A binder for this site on LFA_3775, a UPF0102 protein from Legionella, has to cover a chemically mixed surface. Aliphatic and aromatic side chains lie among basic and polar groups on a helix, neighboring strands and loops, so burying the former must not leave the latter without partners. The binder is a nanobody (VHH), and both chains are numbered sequentially, with no antibody scheme. All structures and binding outcomes here are computed, and none is measured.

Target sequence: MITQQTGRVAEKKALAYLQEQGLKLVTCNYSCRLGEIDLIMRDREYLVFIEVRSRTNANYGGGLASITYSKKQKIIKATSHYLLKNRVQDKFPLRFDVISLDGASSSIVWLKDAFGMDY

Starting nanobody: QVQLVESGGGLVQAGGSLRLSCAASGFDFRLLIAWWYRQAPGKEREWVAAIIILDPETWYADSVKGRFTISRDNAKNTVYLQMNSLKPEDTAVYYCNVLIQRRGEPARWYWGQGTQVTVSA

Predicted starting complex, target first:
């Protein structure tokens, strides 16, 4: 069984960055049969579901700009599972964010409310 | 503003069927997740069923599995709960609870006002 070490490093960097921005950790690496959530955090009244991505500079458009329809659906499915299990479905407005990390430059791009960008 | 209106409740004999509707109306929105809840007199509200709107995946409470079906019609922005083989213990006020995203805003949960379902013996 092989652990994804680069993914864990990126998630740890994203978590530290977001905590510096004032967000509070709820849980990380939430997984269920239907999908997974990298980070679940609180940002004031919002419950925030965060996808952490690493990108390469050579594939800028493919790495930064795209969360696929399929990935969005898996995140929404895992979110629904989390809310039902934890009985918090109507307690908070929800937000879906993306953190994109460039391993070469160590830059961080935080896209708040990333699922609504294509409306 | 987005509004949710439930309908389809009523009085039915045990073994009968009802179809509940939860229709969203308003401007410039998208439905993401819908759930049905119910609350019997003197009891806590309980979850009944859930659906992902765009790529439908469904879940059901054990008490209704095989008898109830959640579905949606995206063209009408409406979620349905088909209730078959109804039992007196299904008597409750049924509520829809829908995660809705308006253009340029975070997604928020909306509740309907509820529709009464009464199942007589």

In the starting model, the nanobody's Ile33, Trp35, Ile52 and Trp59 cover the target helix from Ile76 to Leu84, while its Asp55 and Glu57 form salt bridges with target Lys77. CDR3 runs along target Leu94 and reaches Tyr119. Each variant is made from, and compared with, the best design so far, called the incumbent.

Applied to the starting design, P106D is predicted to disfavor binding. Pro106 in CDR3 rests against target Tyr46, whereas the aspartate variant cannot be placed reliably. Replacing a rigid, nonpolar ring with a carboxylate may loosen the loop and put a charge against an aromatic surface. The starting design remains the incumbent.

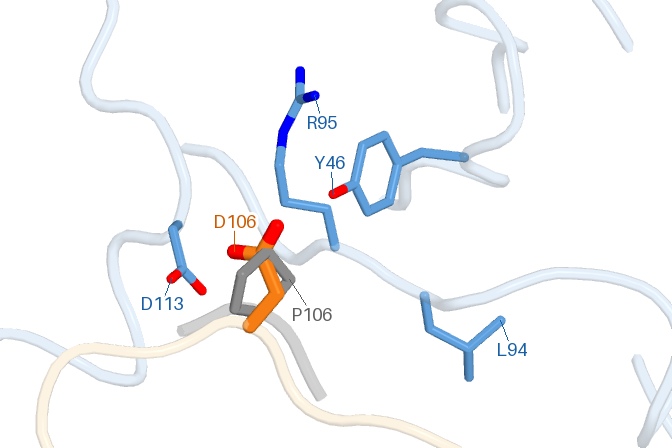
P106D, laid onto the earlier design's pose near target Tyr46, Leu94, Arg95 and Asp113, with the old side chain gray, the new one orange and target residues blue. Only one of the repeated predictions is pictured each time, with dashes for its possible hydrogen bonds; the discussion ignores those that don't recur across predictions.

With I33V/Q101L, predicted affinity goes up. In CDR1, the shorter Val33 meets target Ser80 where isoleucine met Ile76. In CDR3, Leu101 gives up the glutamine's hydrogen bond to target Asp113 but stays against Tyr119, a ring that plausibly suits a nonpolar neighbor. The nanobody's Trp109 also loses its hydrogen bond to the backbone of target Gln89. Neither mutation can be credited alone, and both pass into the new incumbent.

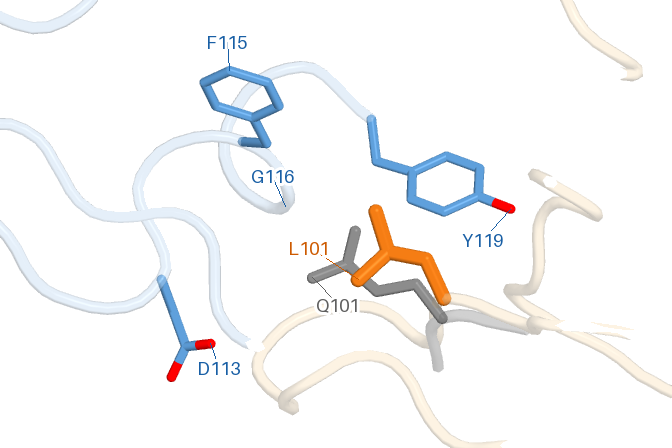
Q101L with target Asp113, Phe115, Gly116 and Tyr119.

For the L54I variant, we would expect weaker binding than the incumbent's. Leu54 in CDR2 lies against target Ile76, but isoleucine contacts the polar Gln73 instead, and the nanobody's Trp109 loses a hydrogen bond to the backbone of target Phe92. The two isomers are similarly hydrophobic, so the position of the branch probably matters. Leucine stays.

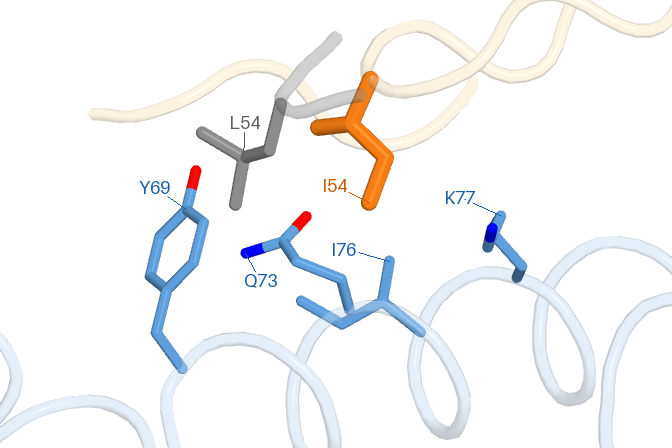
L54I with target Tyr69, Gln73, Ile76 and Lys77.

Modelled binding for L99Y is far weaker than for the incumbent. Leu99 in CDR3 makes an aliphatic contact with target Leu94, and with tyrosine there is no trustworthy pose. The larger ring and its hydroxyl may not fit against this strand, and the mutation is dropped.

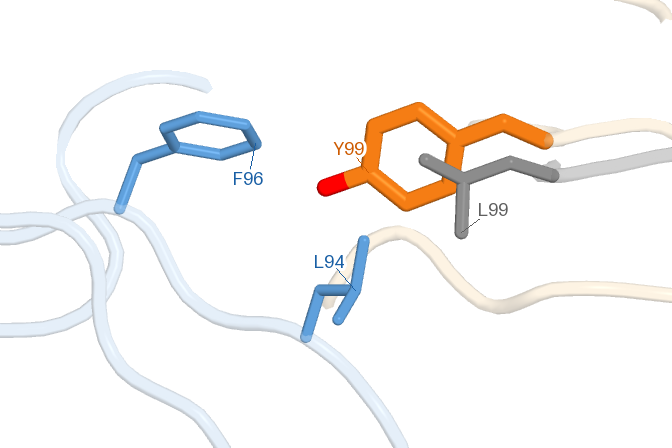
L99Y with target Leu94 and Phe96.

According to the prediction, L32W/A107W binds worse than the incumbent. In CDR1, Leu32 only grazes target Ile76, while Trp32 engages both Ile76 and Tyr119. In CDR3, Trp107 keeps the alanine's main-chain hydrogen bond with target Leu94, adds one to the Phe115 backbone, and contacts Ile76, Leu94, Phe96 and Phe115. The nanobody's Trp109 also regains contacts, but its Val33 leaves target Ser80 and its Leu101 leaves Tyr119. The two indoles may displace their neighbors more than they help, and neither is kept.

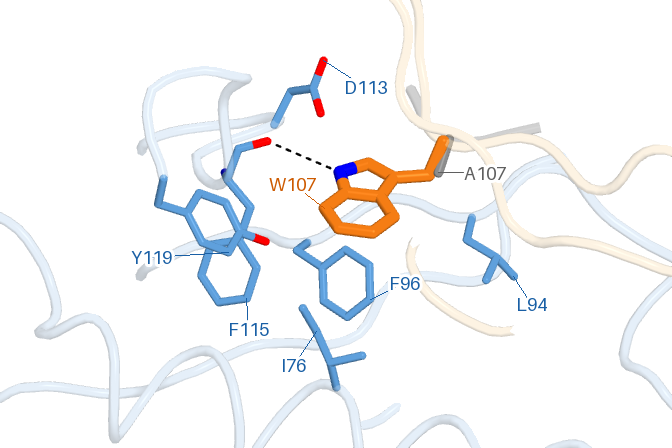
A107W with target Ile76, Leu94, Phe96, Asp113, Phe115 and Tyr119.

For L101I/R108Q, predicted binding deteriorates sharply. In the incumbent, these CDR3 residues lean on target Tyr119 and Pro93, respectively. The variant has no dependable pose, so contacts cannot show whether the β-branched isoleucine, the shorter glutamine or their combination is responsible. Both are discarded.

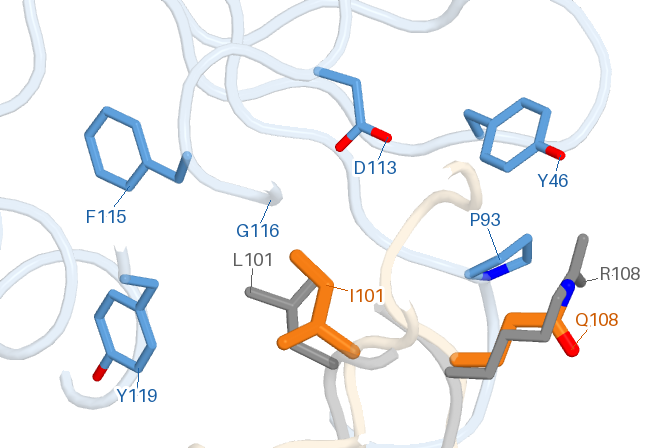
L101I/R108Q with target Tyr46, Pro93, Asp113, Phe115, Gly116 and Tyr119.

Applied to the incumbent, D28T is predicted to favor binding. Asp28 in CDR1 has no persistent target contact, and threonine only brushes target Tyr119. Elsewhere, the nanobody's Ala50 comes against target Leu84. These contacts explain little, so an indirect effect of removing the charge or reshaping the loop is plausible. Thr28 joins the incumbent.

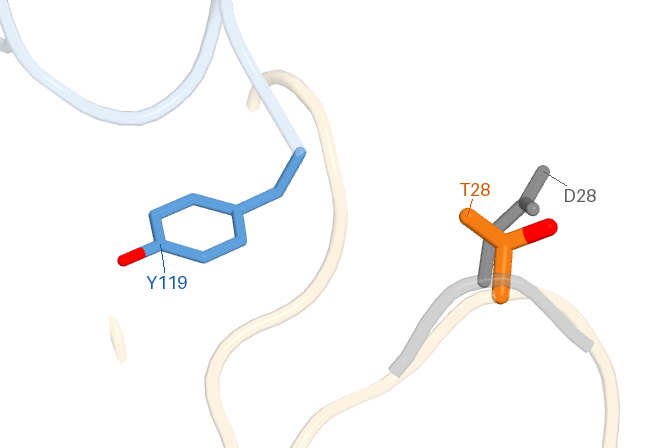
D28T near target Tyr119, with the old binder laid onto the new pose.

With L101M, predicted affinity stays flat. In the incumbent's current pose, Leu101 makes only glancing contact with target Ile76, while the longer, more flexible methionine reaches Phe96. This CDR3 position appears to accept either nonpolar chain, and leucine is retained.

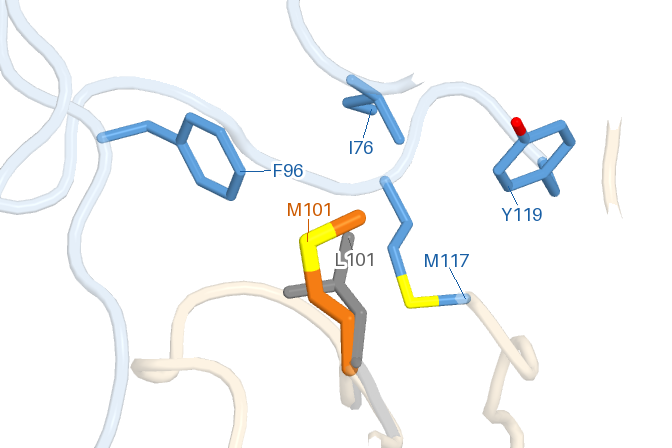
L101M with target Ile76, Phe96, Met117 and Tyr119.

For the R108Y variant, we would expect stronger binding than the incumbent's. Both side chains sit against target Pro93, but a flat aromatic ring is a good partner for proline and has less flexibility to lose than arginine. The nanobody's Leu32 also gains a contact with target Phe96. Either effect could contribute, and Tyr108 is carried forward in CDR3.

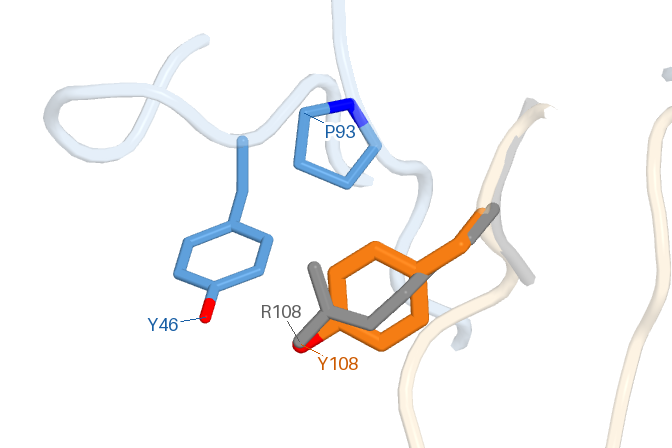
R108Y with target Tyr46 and Pro93.

Modelled binding for R103T is level with the incumbent's. Arg103 in CDR3 lies along target Gly116 and Tyr119 and hydrogen-bonds to the Tyr119 backbone. Threonine bonds to the Gly116 backbone instead and contacts Gly116 and Met117. One main-chain partner seems to substitute for another, with no need for the positive charge. The incumbent keeps arginine.

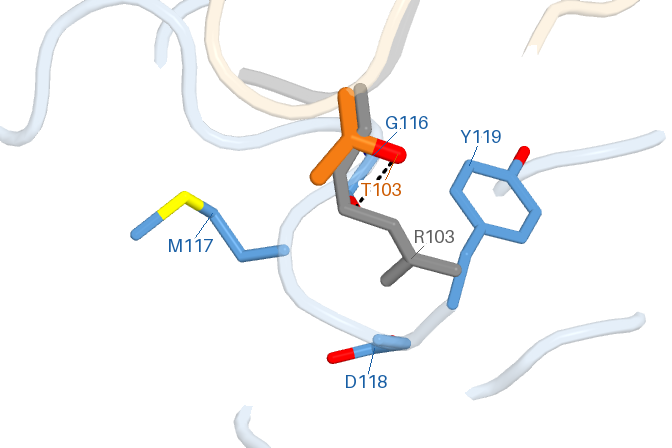
R103T with target Gly116, Met117, Asp118 and Tyr119.

According to the prediction, L32G/R103T binds far worse than the incumbent. Thr103 again bonds to the backbone of target Gly116, this time lying against Phe115, while Gly32 loses the leucine's contact with Phe96. The nanobody's Ala107 gains contact with target Leu94, but its Arg30 no longer bonds to Gln73, and its Leu54 leaves Ile76 and Lys77. Because R103T alone is neutral, L32G is the likely cause, perhaps through lost nonpolar bulk and a looser CDR1. The pair is rejected.

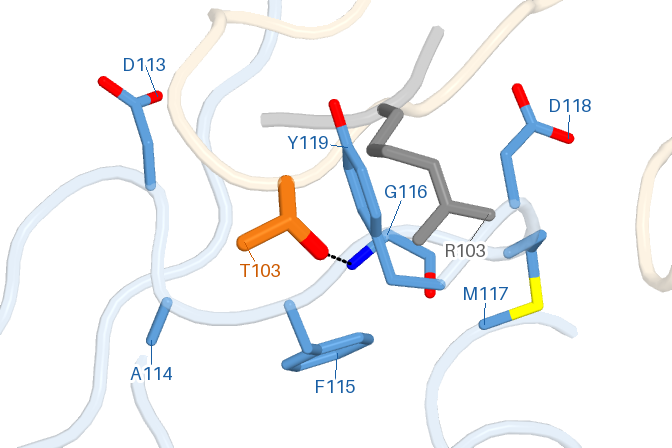
R103T, from the L32G/R103T variant, with target residues Asp113 through Tyr119.

For E57R/P106V, predicted binding falls steeply. In the incumbent, Glu57 of CDR2 forms a salt bridge with target Arg33, which arginine trades for a contact with Leu34. Val106 keeps the proline's contact with target Tyr46 and exchanges Asp113 for Leu94 and Arg95. The nanobody's Arg30, Leu32 and Ala50 also lose contacts. Charge reversal near a basic residue and loss of the proline's rigidity are both plausible costs, and neither mutation is kept.

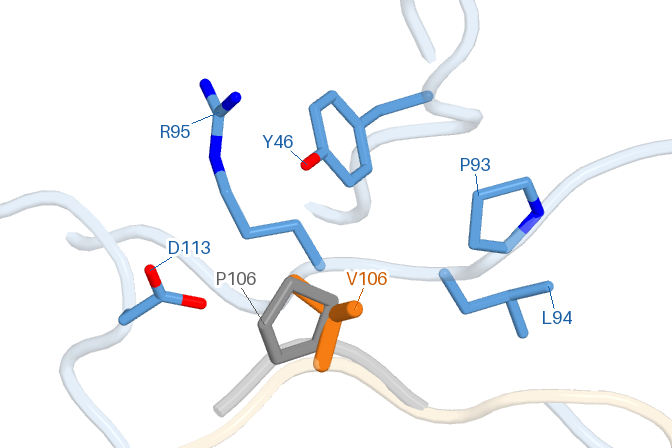
P106V with target Tyr46, Pro93, Leu94, Arg95 and Asp113.

Applied to the incumbent, W109R is predicted to strongly disfavor binding. Trp109 in CDR3 lies over target Gln89 and Asp90 and hydrogen-bonds to the Phe92 backbone. Arginine still touches Asp90 and bonds to the Val88 backbone, and the nanobody's Ala107 gains contact with target Leu94. However, its Trp35 loses contact with target Gln89, its framework Tyr37 loses a hydrogen bond to that residue, and its Leu32 leaves Phe96. The broad indole probably seats this target loop in a way that a flexible cation cannot. Tryptophan stays.

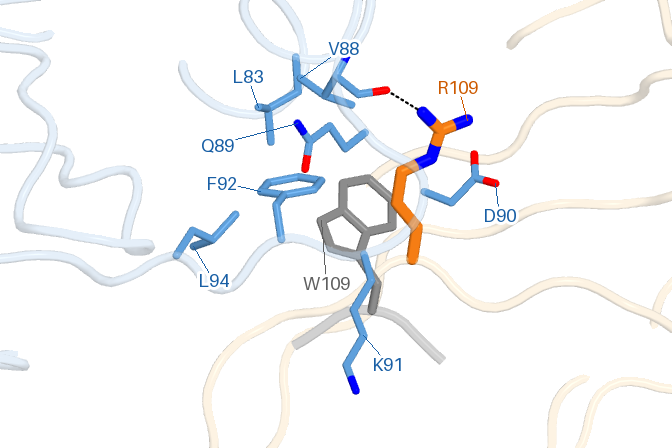
W109R with target Leu83, Val88, Gln89, Asp90, Lys91, Phe92 and Leu94.

With D55N/L99I, predicted affinity goes down. Neutralizing Asp55 in CDR2 removes its salt bridge with target Arg33 and its contact with Leu34, leaving only Lys77. Ile99 still meets target Leu94, while the nanobody's Arg30, Leu32 and Ile52 each lose a contact. The missing ion pair is the more visible cost, although the altered branching at position 99 may contribute. The incumbent is unchanged.

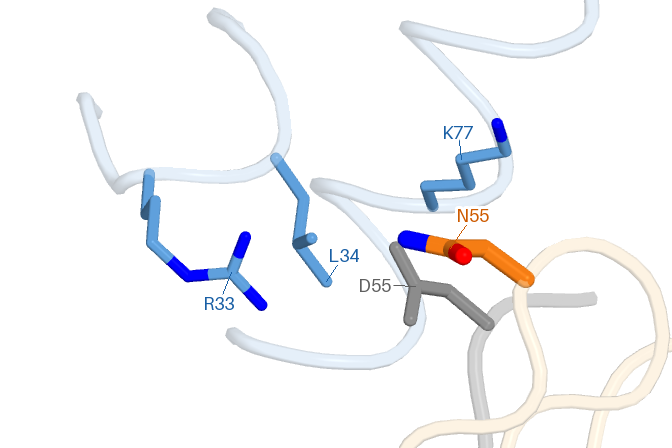
D55N with target Arg33, Leu34 and Lys77.

For the F29Y/A107G variant, we would expect weaker binding than the incumbent's. Neither aromatic residue at CDR1 position 29 holds a target contact, and Gly107 preserves the main-chain hydrogen bond with target Leu94. The nanobody's Leu32 shifts from target Phe96 to Ile76. The direct contacts do not explain the decline, which may reflect loop shape or flexibility, and both mutations are dropped.

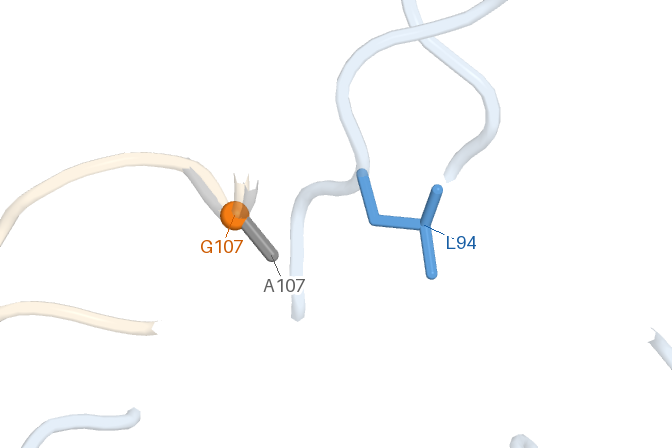
A107G with target Leu94.

Modelled binding for I52N/Y108M is much weaker than for the incumbent. Ile52 in CDR2 spans target Ser80, His81 and Leu84, but asparagine retains only Leu84. Met108 still touches target Pro93, without the aromatic face. The nanobody's Leu101 returns to target Tyr119, while its Leu32, Ala50 and Asp55 lose contacts. A polar amide on the helix and the missing ring could each be costly, and neither is adopted.

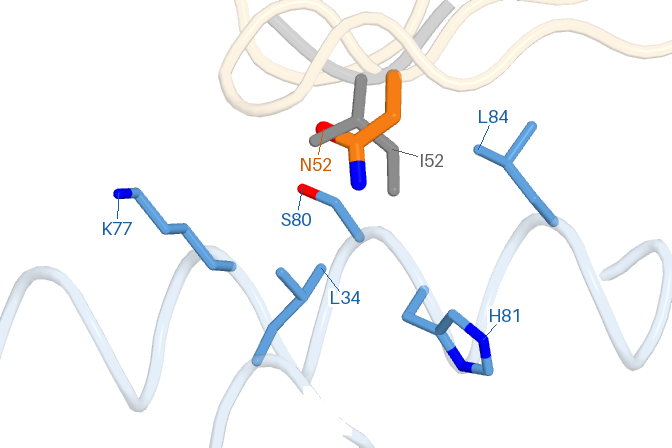
I52N with target Leu34, Lys77, Ser80, His81 and Leu84.

According to the prediction, I52F binds far worse than the incumbent. Phenylalanine leaves the isoleucine's patch of target Ser80, His81 and Leu84 for Gln73, Ile76 and Lys77, further along the helix. The nanobody's Trp47 and Leu54 gain contacts and its Asp55 forms a salt bridge with target Lys77, but its Arg30, Leu32 and Val33 lose their partners Gln73, Phe96 and Ser80. The ring appears too bulky for the original patch and shifts the pose, so isoleucine stays.

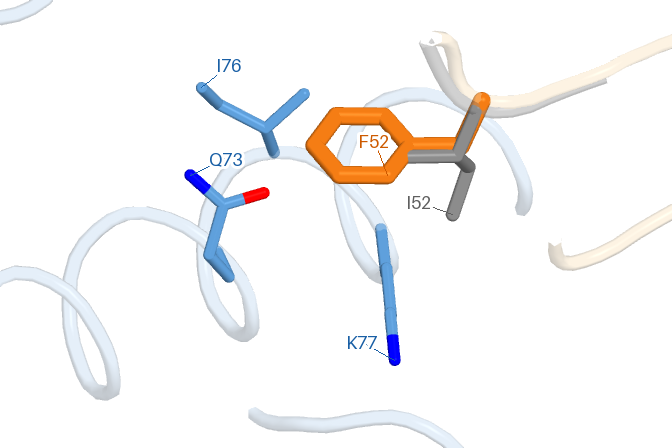
I52F with target Gln73, Ile76 and Lys77, with the old binder laid onto the new pose.

The best design overall carries D28T/I33V/Q101L/R108Y. It is predicted to bind far better than the starting nanobody, and its modelled interface is moderately confident.

Final nanobody: QVQLVESGGGLVQAGGSLRLSCAASGFTFRLLVAWWYRQAPGKEREWVAAIIILDPETWYADSVKGRFTISRDNAKNTVYLQMNSLKPEDTAVYYCNVLILRRGEPAYWYWGQGTQVTVSA

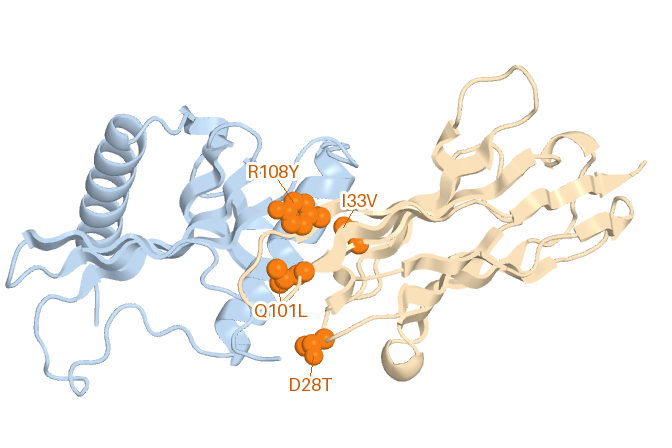
The final complex, with the target pale blue, the binder pale orange and the side chains that differ from the start as orange spheres.

For this target, the predictions favor closely fitted aliphatic side chains on the helix and strand. In the nanobody, these are Ile52 against target Ser80, His81 and Leu84, Leu54 against Ile76, Leu99 against Leu94, and Leu32 near Phe96. Val33 also lies on the helix, though its benefit is not separated from that of Leu101. Rings are favored at nanobody position 106, where proline meets target Tyr46, at 108, where tyrosine covers Pro93, and at 109, where tryptophan holds the loop around Gln89 and Asp90.

The models also favor neutral threonine over aspartate at nanobody position 28, and they tolerate leucine or methionine at 101 and arginine or threonine at 103. Acidic residues at 55 and 57, facing target Arg33, appear worth keeping, although that evidence comes from paired mutations. The changes the predictions argue against are aromatic bulk at 52 or 99, isoleucine at 54, glycine at 32, aspartate at 106, arginine at 109, and tryptophans at 32 and 107 together.